User: The target is the flagellar brake protein YcgR from Thauera aminoaromatica: MAELSTPSPASPAPLDGGRGDELEKFTLRGARQILQLLQDLITHRGLITAHTGGGHSFMTAVLKVDEERGRVVLDPSPDPQANRRALAAPRLTCVTQLDGIRIQFPLVGLGEGQDKGRPALFAPLPAEMLRLQRREFYRLQVPLAHELSCLLKAEDLARKPVEVSARVIDIGAGGVAVVVPTGAAEFVIGGTLPACRLALPDGEPIELDLEVRNLNRQTQRNGTEQLRVGLRFAALPRAADTRIQRYIFKTERALNAKARGGL

The starting binder is this nanobody: QVQLVESGGGMVQPGGSLRLSCAASGFTFSTYAMSWVRRAPGKGPEWVSTISPLGGSTSYADSVKGRFTISRDNAKNTLYLQMNSLKPEDTALYYCARDLSYWDSGTFDIWGQGTQVTVSS

This is the structural model for those sequences.
């Protein structure tokens, strides 16, 4: 049994689809860039989580690029059911990490066959690959003791302005997730909440525009319903971005120090 | 310290079976293809079988197809060779090898010390 290793993060779940415009600046579309990144994965023997839909995934690796035929060669799963799901899926969403950089890319048209007499899976080269620095995908889980809040300037059901003080539960470079009581305001996916105020521990609250990206209802143990609202920063000033990154870094460092000291 | 250690060899009569094991340490086992290679007395090395890093692809020399089965348990960092219907010509020192041939054609960069298999009447 492996005994003493710091757990490496498993490849994270795919980034939420439907926000392609905010991820576009991290998207590689040039054939040479894509080939080079795939070759880097091969050279470093990166393990890939391939998501087939329905919550299913399997581990794979890009073994080589067949440039002549314009395709990647993948290691099949030893589980035949995983291979069948992969071959039936309209696309795979592949997620991996290389030296702390998150890499995500779609594969369509997956097929099976042989590579020099060895069973393998094949797919055309991806048309795009996301390449993200840690800061560009990382979400800090905000400690309860920090009581981080965001004042949301929203509307009620009658379309009247309402201000809702929402607790921030996670924060990253691109946005926050908050919780509010169900019914506190009407939220619409794609809607914009102008001039909200994010309260960080240091300094004045940050004024920023937020866009609603997802909504999830939750029932607490006492039966109370609340709404988890995922919010994207629409136009984040550089000074605000710096303060947010500083908060994330400082908090993460403090949490890591507690983990070491408590052991 | 990269290390491969084979075990499970022994003496067996023709038609018998043996299961070889190879314990790997000092590297990320699941990211490498692995092979069995054998060396009969007075002969050079002969490739026997290869398994892909995650275990979904296997291949065999013609002389062992249908009789030998390569497998791996990545949670235990262990490579296996199940050998059935053994013949006197299978007598050899069997090596576990880390196989780079997916990346470098025909290259084995790390070897174990081998385990002896002797098939005789």

Where does it sit?

Advisor: It lies against target strands and loops that include Arg45, Leu47, Leu63, Asp75 and Arg118. Its CDR1 loop meets target Arg45 and Leu47, CDR2 hydrogen-bonds to target Asp75, and CDR3 reaches both arginines. Numbering is sequential along each chain, with no antibody scheme. All structures and outcomes here are computed predictions, so real binding may differ.

User: The first trial is p.Ser101Asp + p.Phe108Met in the binder's CDR3. What happens?

Advisor: Ser101 hydrogen-bonds to target Arg118, while Phe108 has no stable contact. Predicted binding is about unchanged, so the starting design remains the current lead. Neither new residue holds the target, but binder Ser59 picks up Arg118, perhaps offsetting the lost bond.

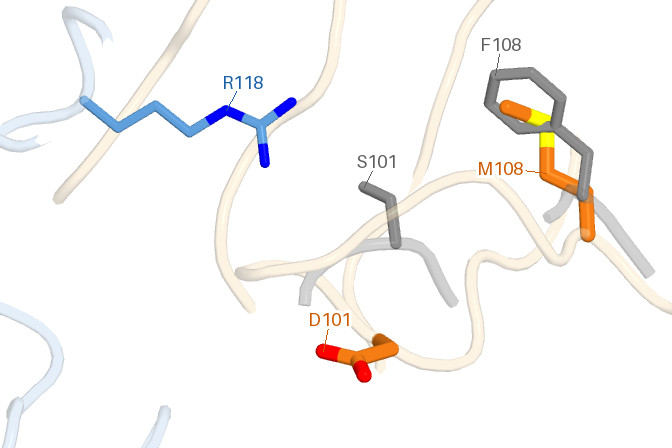
The swaps p.Ser101Asp + p.Phe108Met with target Arg118, showing old side chains in gray, new ones in orange and the target in blue. In every panel, a dashed line is a polar contact in that particular model; a bond that most other predictions lack is treated as absent in the text.

User: What about p.Thr50Tyr + p.Asp99Glu + p.Leu100Pro?

Advisor: Thr50 in CDR2 grazes target Arg118. In CDR3, Asp99 has no lasting contact and Leu100 brushes target Arg45. The variant is predicted to bind more tightly and becomes the current lead. Tyr50 rests against Arg118, Glu99 forms a salt bridge with it, and the Pro100 backbone hydrogen-bonds to Arg45. An aromatic ring and a longer acid plausibly suit arginine's flat, positive end, though no single swap can be credited.

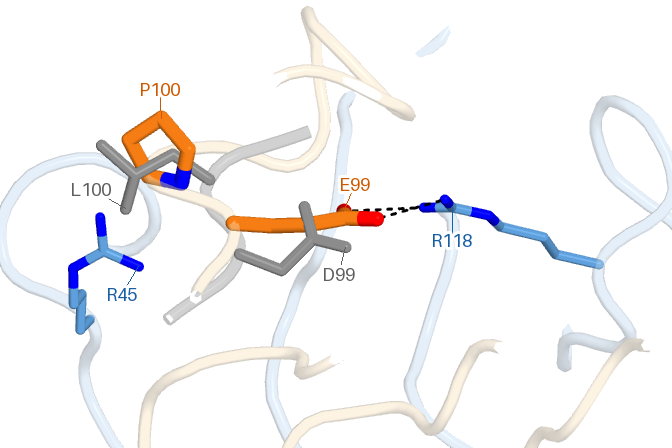
The swaps p.Asp99Glu + p.Leu100Pro with target Arg45 and Arg118.

User: And p.Leu54Asn in CDR2?

Advisor: Leu54 lies against target Leu47, Met59 and Thr60, and its backbone bonds to target Asp75. Binding is predicted to stay much the same, and the swap is not kept. Asn54 retains that bond and adds hydrogen bonds to the target backbone at Met59 and Pro76, apparently an even trade for hydrophobic packing.

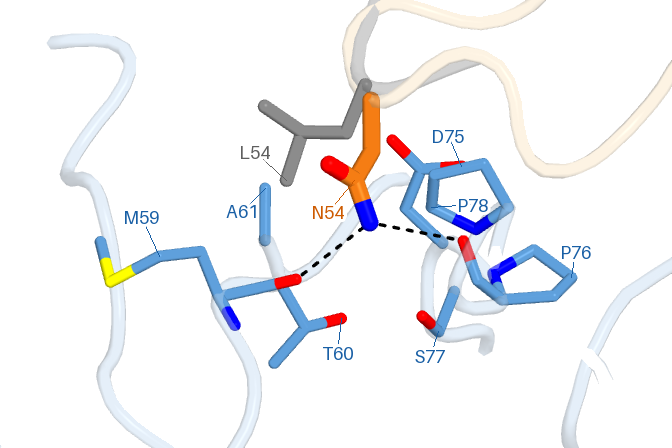
The swap p.Leu54Asn with target Met59, Thr60, Asp75, Pro76 and Pro78.

User: How does p.Tyr102Leu in CDR3 fare?

Advisor: Tyr102 touches target Leu63, Lys64 and Asp115, hydrogen-bonding to the last. With leucine the design is predicted to bind more weakly, so tyrosine stays. Leu102 finds no stable contact, probably because it lacks the ring's reach and the hydroxyl.

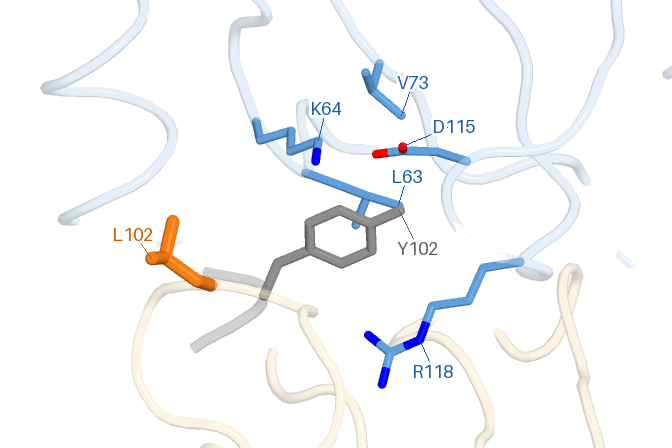
The swap p.Tyr102Leu with target Leu63, Lys64, Val73, Asp115 and Arg118.

User: What does p.Ser59Asp do in CDR2?

Advisor: Ser59 only skims target Gly117 and Arg118. This version is predicted to bind slightly more weakly and is dropped. Asp59 merely grazes those residues and target Lys116, so its charge may pay for shedding water without earning a salt bridge.

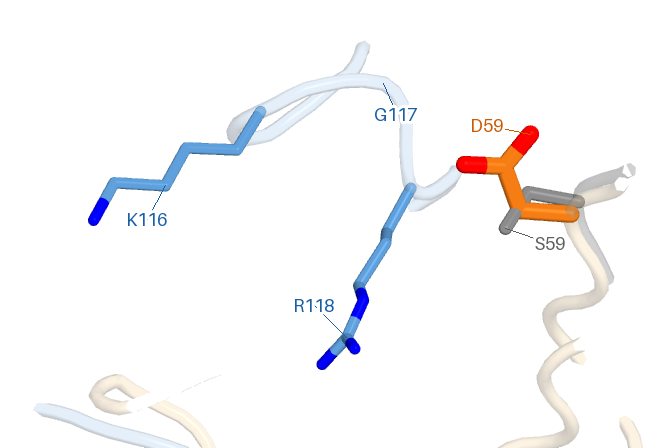
The swap p.Ser59Asp with target Lys116, Gly117 and Arg118.

User: And p.Thr107Arg in CDR3?

Advisor: Thr107 has no lasting hold on the target. The arginine variant is predicted to bind more tightly, making it the current lead. Arg107 has no stable contact either, although binder Tyr32 gains a hydrogen bond to target Arg45. The effect may be indirect, and the contacts leave its cause unclear.

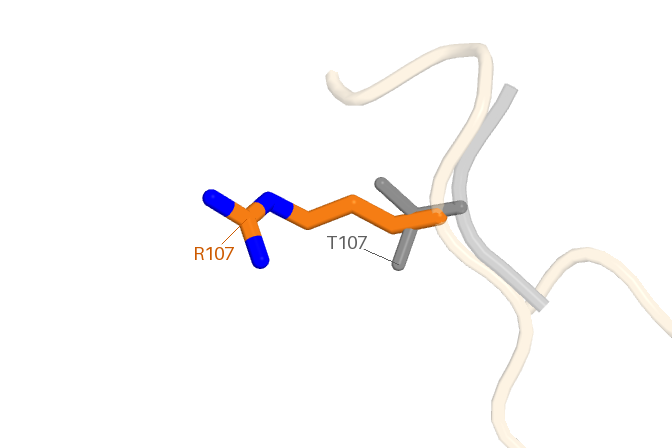
The swap p.Thr107Arg, with no target residue near enough to draw.

User: What comes of p.Ser105Thr, also in CDR3?

Advisor: Ser105 lightly touches target Arg118. The design is predicted to bind more weakly, and the current lead stands. Thr105 settles against Arg118 and binder Ala75 meets target Glu3, added contacts that do not explain the loss.

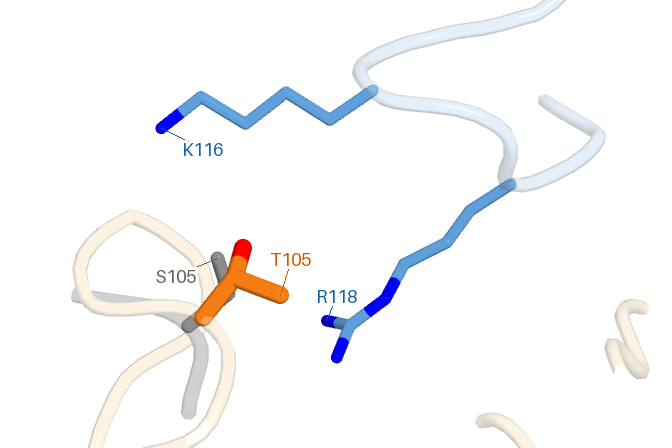
The swap p.Ser105Thr with target Lys116 and Arg118.

User: How about p.Ser30Arg + p.Ser59Asp + p.Ser105Thr?

Advisor: Ser30 in CDR1 brushes target Leu47, and the other two serines graze target Arg118. Together the swaps are predicted to make the nanobody bind more weakly, so none is kept. Arg30 lies against Leu47 and Thr105 against Arg118, but binder Thr31 loses its backbone bond to target Arg45. Asp59 and Thr105 are each unfavorable in their single trials and may contribute here.

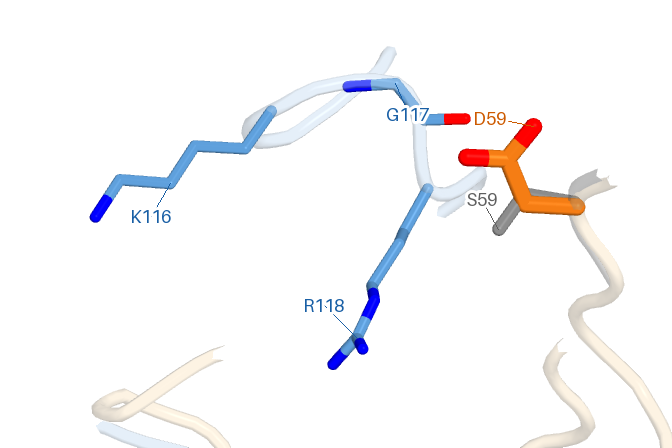
The swap p.Ser59Asp with target Lys116, Gly117 and Arg118.

User: What happens with p.Glu99Asp + p.Pro100Gln + p.Ser101Asp?

Advisor: Glu99 pairs with target Arg118, the Pro100 backbone bonds to target Arg45, and Ser101 now has no stable contact. This trio is predicted to bind more weakly and is set aside. Gln100 hydrogen-bonds to Arg45, but neither aspartate engages the target. The shorter acid at 99 probably cannot reach Arg118.

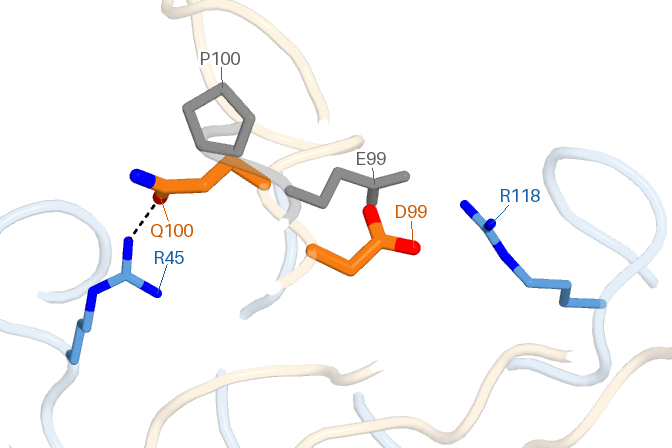
The swaps p.Glu99Asp + p.Pro100Gln with target Arg45 and Arg118.

User: And p.Thr58Lys + p.Ser59Asp + p.Tyr102Leu + p.Ser105Thr?

Advisor: Thr58 in CDR2 skims target Pro119, and both serines skim target Arg118. Tyr102 covers target Leu63, Lys64, Val73, Asp115 and Arg118. The combination is predicted to bind far more weakly, leaving the current lead in place. Lys58 and Asp59 form salt bridges with target Glu3 and Arg118 respectively, and Thr105 meets Arg118, but Leu102 touches only target Arg45. Losing tyrosine's broad contact may outweigh the new charge pairs.

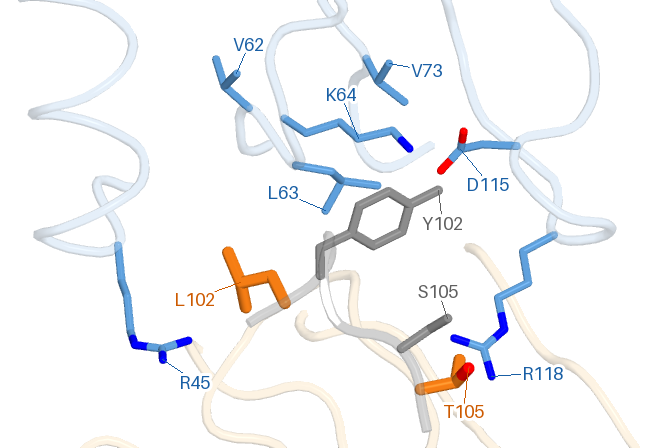
The swaps p.Tyr102Leu + p.Ser105Thr with target Arg45, Leu63, Asp115 and Arg118.

User: What about p.Tyr102Leu alone, now that the binder carries Arg107?

Advisor: Tyr102 covers that same patch and hydrogen-bonds to target Asp115. The variant is predicted to bind far more weakly and is discarded. Leu102 keeps only target Leu63, while binder Thr31, Tyr32 and Pro53 all lose contacts. This suggests that the tyrosine helps seat the other loops in this design.

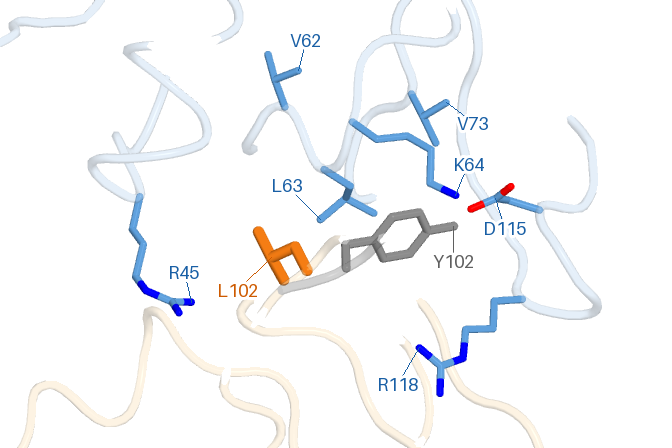
The swap p.Tyr102Leu with target Arg45, Leu63, Lys64, Val73, Asp115 and Arg118.

User: How does p.Ser30Arg + p.Pro100Ile + p.Tyr102Leu + p.Ser105Thr fare?

Advisor: Ser30 and Ser105 graze target Leu47 and Arg118 respectively, Pro100 bonds to target Arg45, and Tyr102 holds its patch. This design is predicted to bind more tightly, so all four swaps enter the current lead.

Arg30 rests on target Pro9 and Leu47, Ile100 keeps the backbone bond, and Thr105 hardly touches Arg118. Leu102 now nestles against target Ile42, Arg45 and Leu63, while binder Trp103 covers the patch that tyrosine touched. Binder Ser59 gains a hydrogen bond to Arg118, and binder Glu99 loses its salt bridge. Ile100 is the only swap not seen before, and removing the rigid proline may let CDR3 accommodate leucine, but no variant isolates that change.

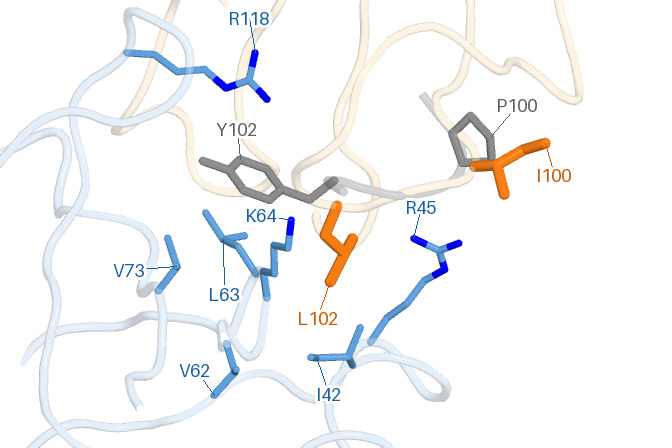
The swaps p.Pro100Ile + p.Tyr102Leu with target Ile42, Arg45, Leu63 and Arg118.

User: What follows from p.Ser59Asp + p.Ser101Asp?

Advisor: Ser59 touches and hydrogen-bonds to target Arg118, whereas Ser101 has no firm contact. Predicted binding is essentially level, and neither swap is kept. Asp59 makes a salt bridge with Arg118 and Asp101 stays unengaged. Binder Trp103 and Asp104 let go of target Lys116, possibly cancelling the gain.

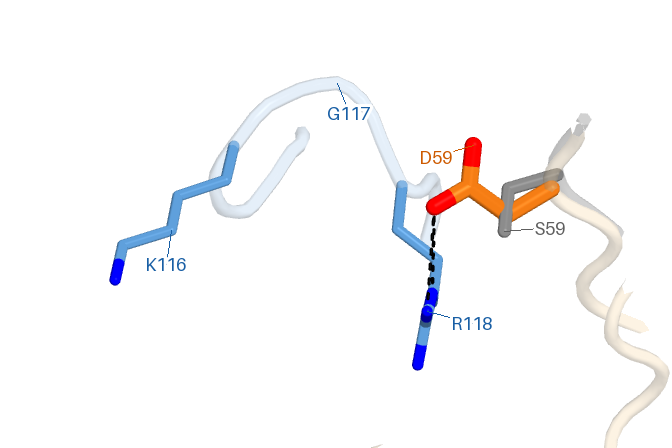
The swap p.Ser59Asp with target Lys116, Gly117 and Arg118.

User: And p.Thr58Lys + p.Ser59Asp?

Advisor: Thr58 skims target Gly117 to Pro119, and Ser59 bonds to target Arg118. The pair is predicted to bind about as tightly as the current lead, which stays. Lys58 only brushes Pro119. Asp59 again pairs with Arg118, but binder Asp104 loses its salt bridge to target Lys64, so this too looks like an exchange of contacts.

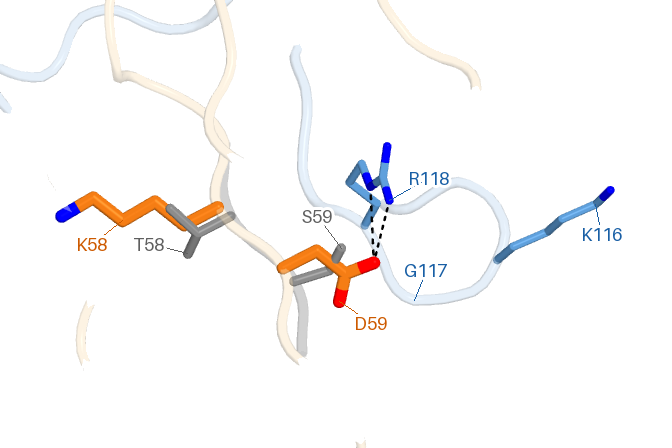
The swaps p.Thr58Lys + p.Ser59Asp with target Lys116, Gly117 and Arg118.

User: What does p.Gly56Ile do in CDR2?

Advisor: The Gly56 backbone hydrogen-bonds to target Asp75. With isoleucine the nanobody is predicted to bind far more weakly, so glycine stays. The binder cannot be placed reliably, which leaves its new contacts unknown. A bulky, branched side chain may crowd this turn or prevent a backbone shape that glycine allows.

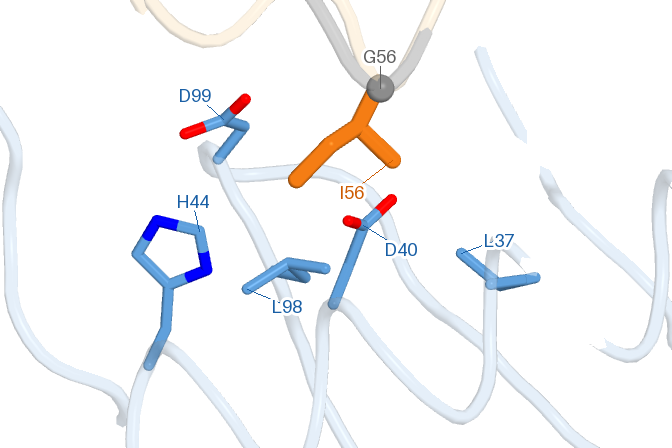
The swap p.Gly56Ile, with the old binder overlaid on the new pose, near target Leu37, Asp40, His44, Leu98 and Asp99.

User: Which design is best overall?

Advisor: It is the one from the twelfth trial, predicted to bind far more tightly than the start. In all, it carries p.Ser30Arg + p.Thr50Tyr + p.Asp99Glu + p.Leu100Ile + p.Tyr102Leu + p.Ser105Thr + p.Thr107Arg.

Its sequence is: QVQLVESGGGMVQPGGSLRLSCAASGFTFRTYAMSWVRRAPGKGPEWVSYISPLGGSTSYADSVKGRFTISRDNAKNTLYLQMNSLKPEDTALYYCAREISLWDTGRFDIWGQGTQVTVSS

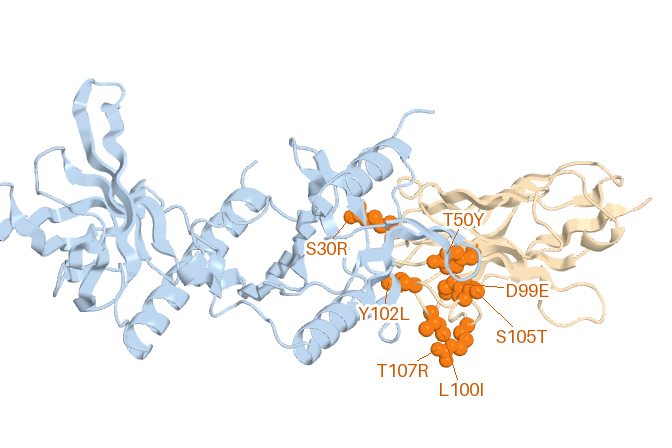
The whole final complex, with the target pale blue, the binder pale orange and side chains that differ from the start as orange spheres.

User: What does this target want from a binder?

Advisor: The predictions favor packing and hydrogen bonds around two target arginines. Arg118 takes the binder's aromatic Tyr50 and small, polar Ser59, while Arg45 takes binder Thr31, Tyr32 and the backbone at 100. Target Asp75 bonds to CDR2 through Ser52 and the backbones at 54 and 56. Binder position 54 accepts leucine or asparagine, but 56 is best left as glycine.

In CDR3, the large Trp103 spans target Leu63, Val73 and Asp115, and acidic Asp104 pairs with target Lys64 and Lys116. Binder position 102 favors tyrosine beside Pro100, with leucine favored only in the combination that includes Ile100. The predictions argue against bulk at 56, against removing Tyr102 on its own, and against adding acids at 59 or 101 simply because the target is positive nearby.